Mutating a nanobody against a Marinococcus cupin protein

The target is a cupin type-2 domain-containing protein from Marinococcus.

Target sequence: MKIQSLTQLAPFSGDRMAKEIVFKKNNCKAVVFNFSPGQSLPLHDHPFTQTFALVASGEGLCYTEDENFPIKEGDLIQCGPAEKIGFENNSSSNLSVYVTLVYIEEN

Starting nanobody sequence: QVQLVESGGGLVQAGGSLRLSCAASGITVGFYVMAWYRQDPGKQRALVARIVALNPPKYDDSVKGRFTISRDNAKNTVHLQMNSLKPEDTAVYYCNAYNGRSKEDYWGQGTQVTVSS

Predicted structure:
């Protein structure tokens, strides 16, 4: 059993959004992304991977190839393998997003 | 109250340029998919250009290389730079804002662009 605190992980950086792997086990990876104002994670996908995200604190924008989705603390997001997703902190405060990646093996 | 106000349309000679502007109030353009549509008489509105967050802009094939959509978040405006204009570009141009979460869909009143030979 492992316990981690999001508030004690990956400090907010002035140059780039901060990324830290919180847990990695088998086909699962948990990651935290910390965005200072104006920072972003560009549009990307994860082949064969289900993505589950929680906006742990702050507010900002989640976007796809075709749509913008304003997000705030407490929002839950699910994204499938073929779906591209990006994040932008277009607010004046820090944004923290906790993400679980579940690798789905095709038979 | 949400308002989208287009400006910059008018009459121009073929080969000329126009810059359309869309001033938004009641929304923040950065949270919306911002687009320009055109409408010909008796037809449905057709997409001309679209900007989604930090993605590269998307264009109708007929305007690629001639038109450029841009967004100024600080001024809360969206622009369409229209270069190398052709008579077939003649239409009413509409600014559109769409939000994927609320499904809200806002339109301006349109601005006429007329391109003469």

Binding was never measured, and every structure and effect described here is a computed prediction.

Round 1. V52L lengthens the binder's Val52, a CDR2 residue that rests against Asp66 and Glu67 in an acidic loop of the target. The result is a large predicted loss. The variant cannot be placed reliably on the target, so its contacts are unknown, but there may be too little room beside this loop for leucine.

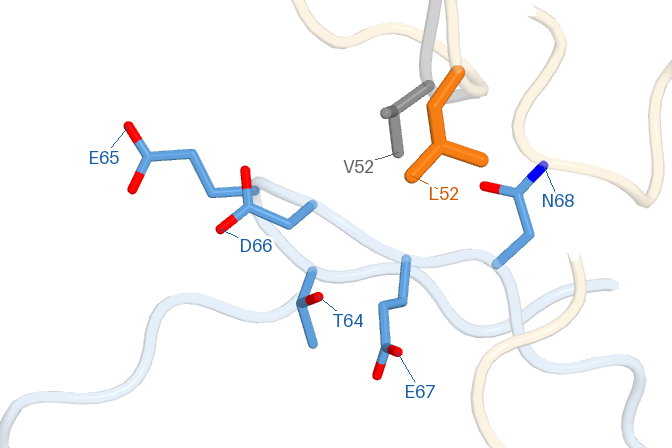
V52L overlaid on the starting pose near target Asp66 and Glu67, with the old side chain gray, the new one orange and target residues blue. Dashes in these pictures mark polar contacts in a single prediction; the text follows the consensus of the predictions, so the two can differ.

Round 2. Y32L replaces Tyr32 in the binder's CDR1, whose backbone hydrogen-bonds to target Asn68. The predicted effect is positive, and the variant becomes the current lead. Leu32 keeps that bond, while binder Gly30 gains a backbone hydrogen bond to target Asn90 and binder Lys103 a salt bridge to target Glu67. Since the new contacts arise elsewhere, removing the ring probably helps the binder's loops settle.

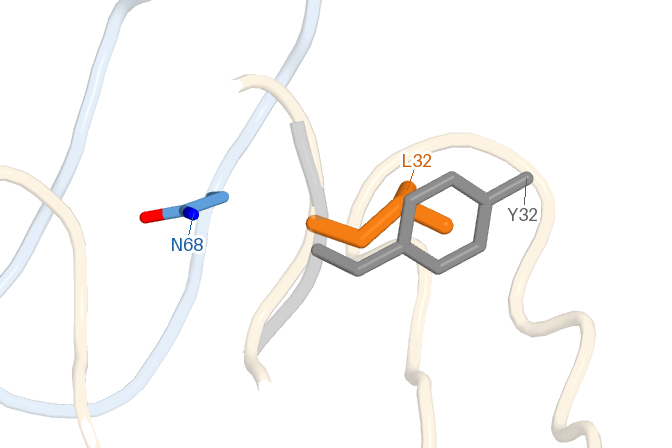
Y32L beside target Asn68.

Round 3. R50V+A53V changes binder Arg50, which forms a salt bridge with target Asp66, and binder Ala53, which touches target Tyr63 and bonds through its backbone to target Asn68. The pair is predicted to destabilize the complex severely, leaving no dependable binding geometry. The lost charge pairing, the added bulk at position 53, or both could be responsible.

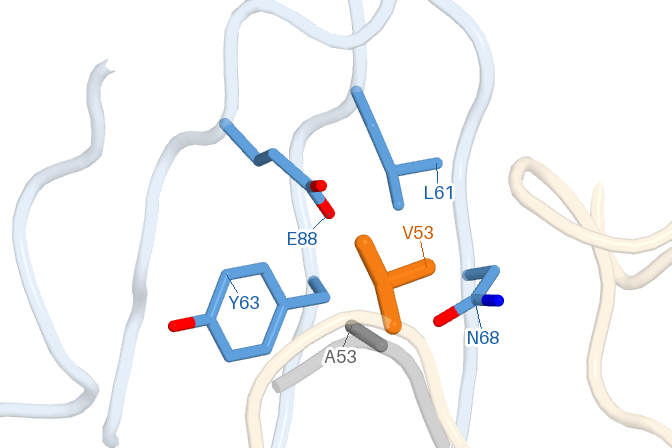
A53V overlaid on the lead's pose, with target Leu61, Tyr63, Asn68 and Glu88.

Round 4. L32F+L54G puts a ring in place of binder Leu32, backbone-bonded to target Asn68, and removes the side chain of binder Leu54, which lies against target Glu88. A large predicted loss follows, and the binder's placement becomes uncertain. Glycine probably gives up useful packing, while phenylalanine may undo the benefit of removing tyrosine.

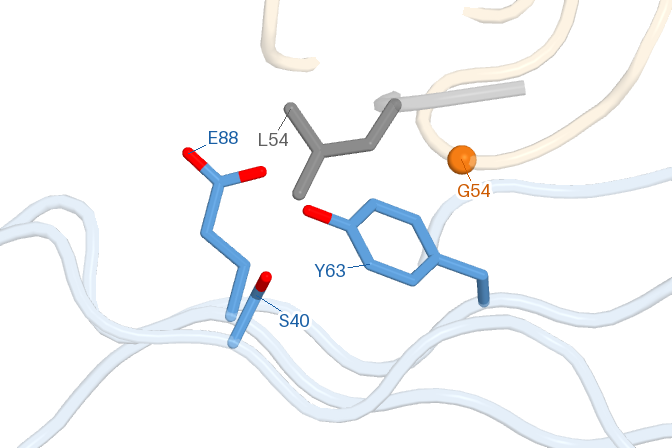
L54G with target Ser40, Tyr63 and Glu88.

Round 5. A53N+N99L alters binder Ala53, next to target Tyr63 and Asn68, and Asn99 in the binder's CDR3, which leans on target Pro70. The predicted effect is strongly negative, with no trustworthy complex to inspect. Asparagine may crowd position 53, although the leucine at 99 could also be at fault.

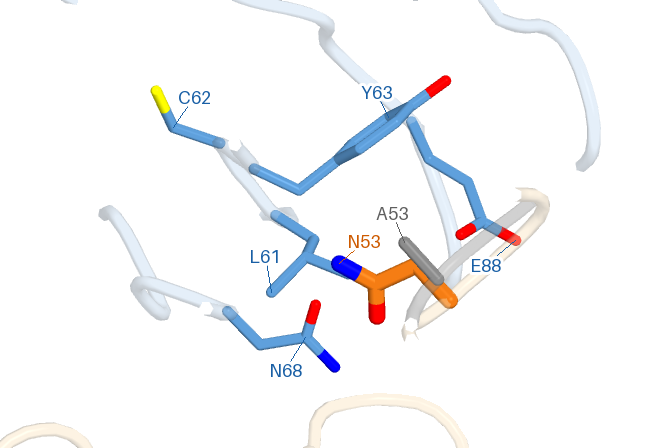
A53N superimposed on the lead's pose, near target Leu61, Tyr63, Asn68 and Glu88.

Round 6. V33T swaps a methyl group for a hydroxyl on binder Val33, which nestles against target Glu67 and Asn68. This is predicted to destabilize the complex. Thr33 hydrogen-bonds to the backbone of target Asn68, but the valine's packing disappears, as does a hydrogen bond from binder Tyr98 to target Glu67. A hydroxyl must shed water to enter an interface, and its new bond apparently does not cover these costs.

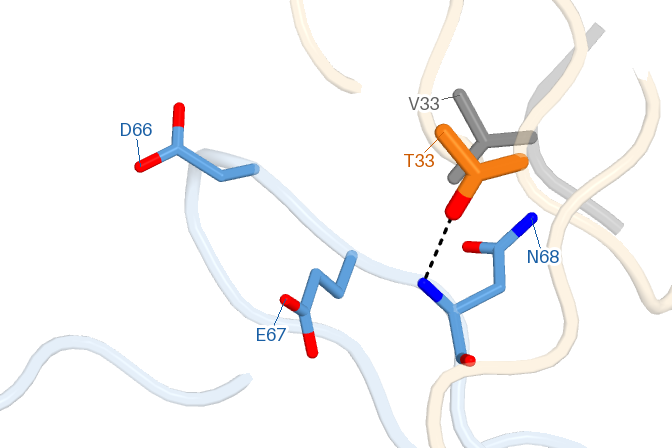
V33T beside target Asp66, Glu67 and Asn68.

Round 7. A53G+S102T trims binder Ala53, whose methyl group meets target Tyr63, and enlarges binder Ser102, which has no lasting contact with the target. Together they give a predicted gain, and both join Y32L in the current lead. Gly53 keeps the backbone bond to target Asn68 but no longer touches Tyr63, and Thr102 finds no consistent partner. The contacts do not explain the gain, though glycine might ease a tight fit.

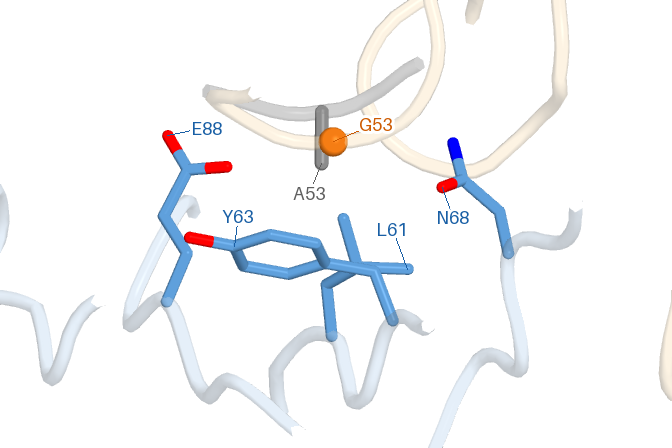
A53G among target Leu61, Tyr63, Asn68 and Glu88.

Round 8. G53T adds a branched side chain at binder Gly53, which holds target Asn68 through its backbone. The predicted loss is large, and no convincing arrangement of the two proteins emerges. This single mutation suggests that position 53 has very little room, in line with the earlier valine and asparagine variants.

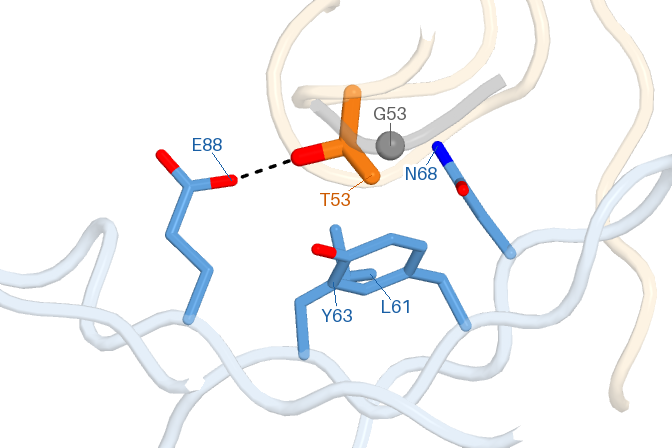
G53T with target Leu61, Tyr63, Asn68 and Glu88.

Round 9. L54F introduces an aromatic ring at binder Leu54, which now lies against both Tyr63 and Glu88 of the target. The mutation is predicted to destabilize the complex greatly, and the new contacts cannot be read with confidence. Both side chains are hydrophobic, so size or shape is the likelier problem.

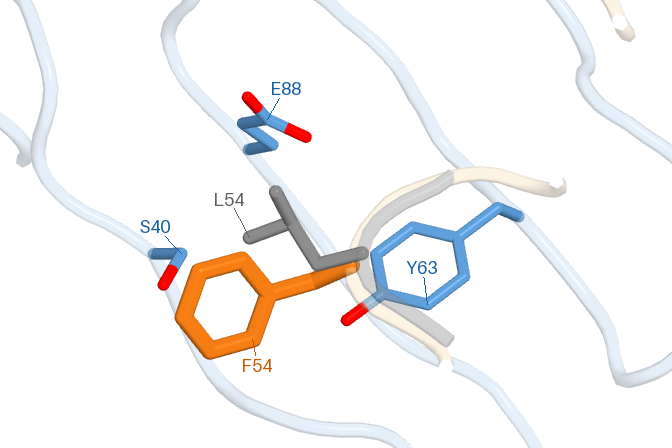
L54F near target Ser40, Tyr63 and Glu88.

Round 10. L32M+G53R replaces binder Leu32 and Gly53, both of which hydrogen-bond to target Asn68 through their backbones. The predicted effect is sharply negative, with no well-defined binding mode. Arginine in the apparently cramped position 53 is the natural suspect, but the methionine's share cannot be separated out.

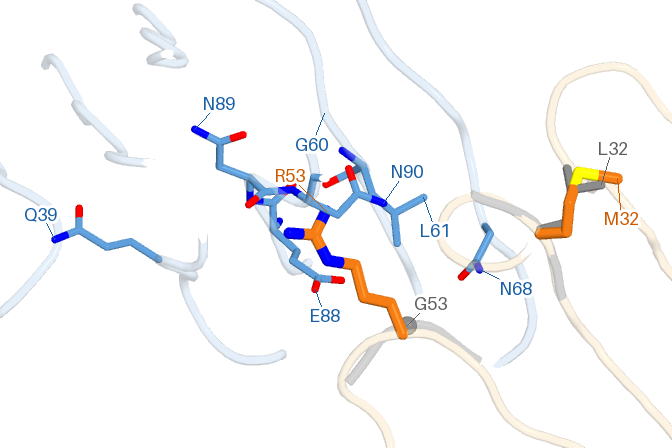
L32M+G53R overlaid on the lead's pose, with target Leu61, Asn68, Glu88 and Asn90.

Round 11. N55L+N99M makes two polar binder residues hydrophobic. Asn55 touches target Tyr63 and hydrogen-bonds to the backbone of target Thr64 and Glu65, while Asn99 sits on target Pro70. A heavy predicted loss results, and the binder's position is unresolved. Leucine's side chain cannot replace the amide's hydrogen bonds, a plausible cause, although neither mutation is tested alone.

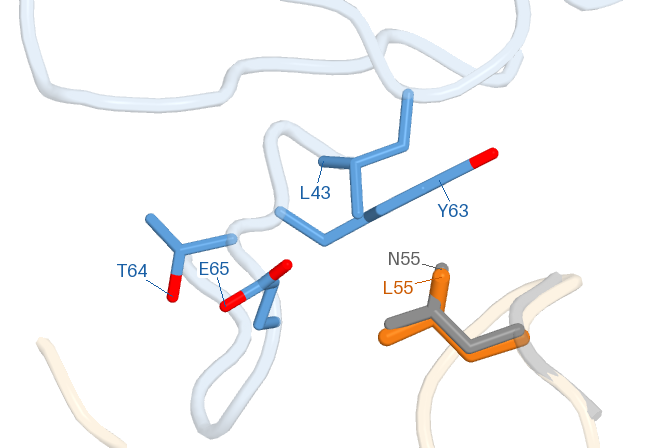
N55L beside target Leu43, Tyr63, Thr64 and Glu65.

Round 12. F31W+Y98R changes binder Phe31, which covers target Gly60, Pro70 and Asn90, and binder Tyr98, which only grazes target Glu67. The pair is predicted to stabilize the complex, and both mutations enter the current lead. Trp31 keeps the old ring's contacts and reaches target Glu59, while Arg98 lies along Glu67 and forms a salt bridge with it. Elsewhere, binder Lys103 loses its own bridge to Glu67, and target Glu65 gains contact with binder Val52 but loses its bond to binder Asn55. The broader ring, a better-placed positive charge, or both may account for the gain.

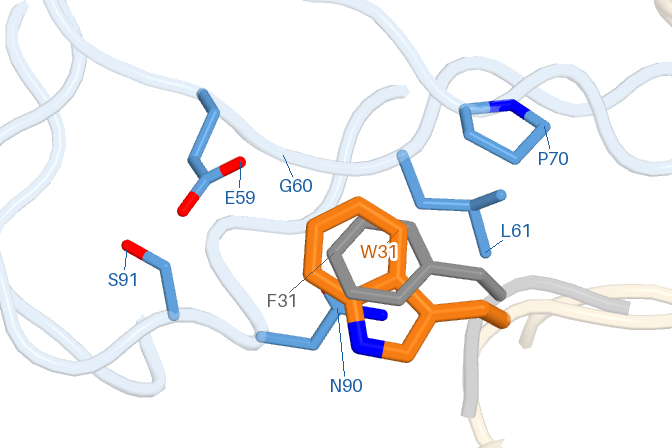
F31W with target Glu59, Gly60, Pro70 and Asn90.

Round 13. V52N+L54Y mutates binder Val52, which lines target Glu65, Asp66 and Glu67, and binder Leu54, which contacts target Tyr63 and Glu88. The outcome is a large predicted loss. Asn52 trades its packing for hydrogen bonds to target Asn68 and the Thr64 backbone, while Tyr54 keeps Glu88 but exchanges Tyr63 for target Ser40. Binder Asn55 and Lys58 also gain bonds to the Glu65 backbone, and binder Arg50 presses against Asp66. The added polar bonds seemingly cannot make up for the close fit of the aliphatic side chains.

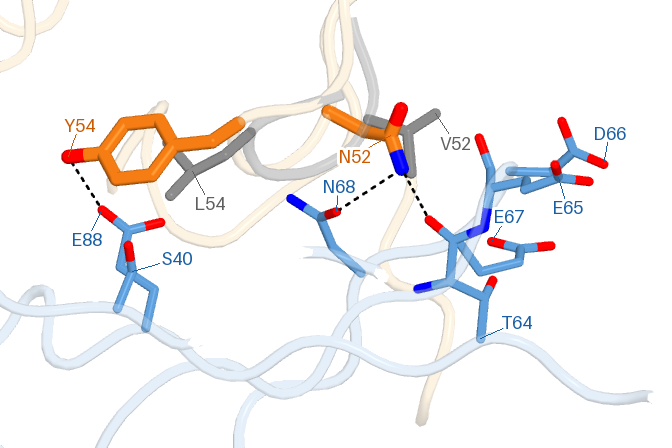
V52N+L54Y with target Ser40, Thr64 through Asn68, and Glu88.

Round 14. L54I moves the branch point of binder Leu54, the neighbor of target Tyr63 and Glu88. The predicted effect is about neutral, so the current lead keeps leucine. Ile54 touches the same target residues, which suggests that a medium-sized aliphatic side chain matters more than its exact branching.

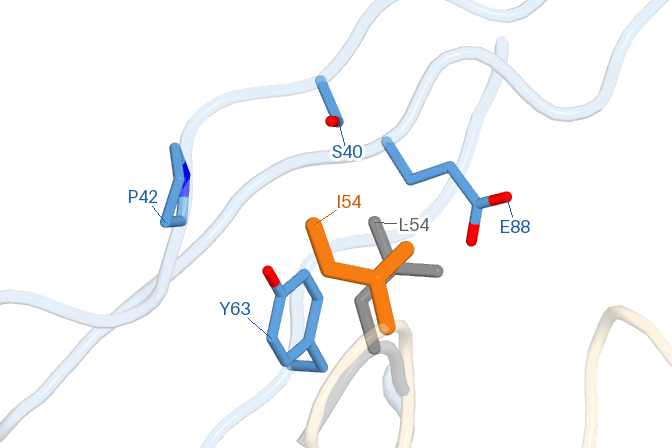
L54I near target Ser40, Pro42, Tyr63 and Glu88.

Round 15. G100A adds a methyl group to Gly100 in the binder's CDR3, which shares a backbone-to-backbone hydrogen bond with target Asn68. This is predicted to destabilize the complex severely. Ala100 touches target Glu67 and Phe69, but the hydrogen bond is gone. The methyl probably keeps the binder's backbone from approaching the target strand closely enough.

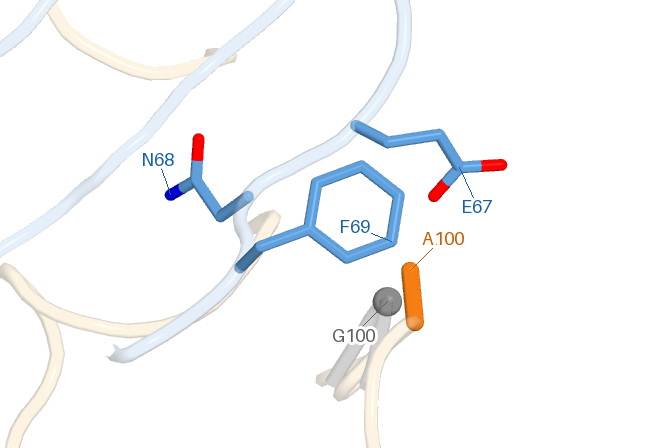
G100A beside target Glu67, Asn68 and Phe69.

Round 16. W31P+R50L replaces binder Trp31, spread over target Glu59, Gly60, Pro70 and Asn90, and binder Arg50, the salt-bridge partner of target Asp66. The predicted effect is strongly negative, and no reliable complex is obtained. Losing the ring or the charge could each be costly, and proline may also distort CDR1.

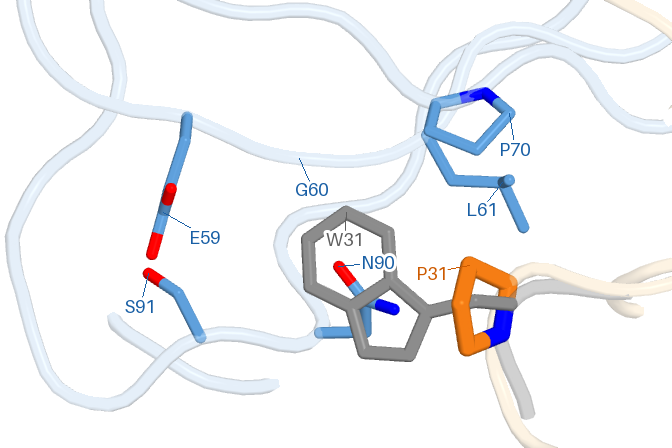
W31P with target Glu59, Gly60, Pro70 and Asn90.

The best design is the lead from round 12, carrying F31W+Y32L+A53G+Y98R+S102T. It shows a large predicted gain over the starting nanobody, and its interface is modelled with confidence.

Final sequence: QVQLVESGGGLVQAGGSLRLSCAASGITVGWLVMAWYRQDPGKQRALVARIVGLNPPKYDDSVKGRFTISRDNAKNTVHLQMNSLKPEDTAVYYCNARNGRTKEDYWGQGTQVTVSS

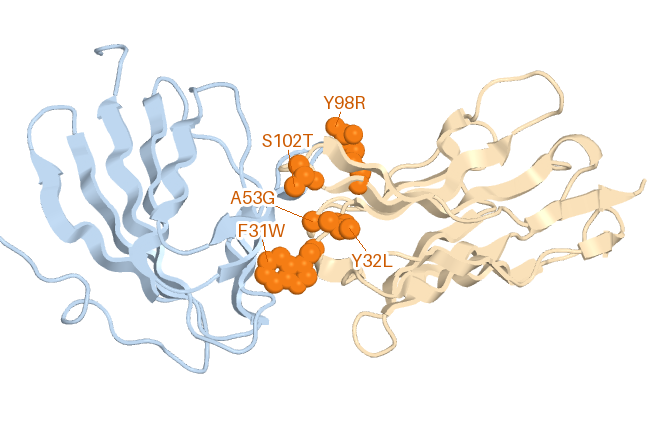
The final complex, with the target pale blue, the binder pale orange and the side chains that differ from the start as orange spheres.

The predictions favor a binder that brings its backbone close to the target strand at Asn68, with hydrogen bonds from binder Leu32, Gly53 and Gly100. At the target's acidic loop they favor positive charge, with binder Arg50 facing Asp66 and Arg98 facing Glu67, alongside compact nonpolar side chains at binder Val33 and Val52. Binder Arg101 adds a salt bridge to target Asp75, despite lying near the like charge of target Lys72. A broad aromatic ring at binder position 31 suits the patch around target Gly60 and Pro70, leucine or isoleucine at 54 suits target Tyr63 and Glu88, and asparagine at 55 bonds to the backbone of target Thr64.

The predictions disfavor added bulk at binder positions 52, 53 and 100, aromatic rings at 54, and trading snug packing for polar bonds, as at 33. Keeping binder Arg50, Asn55 and Asn99 also looks prudent, though each is changed only alongside another mutation.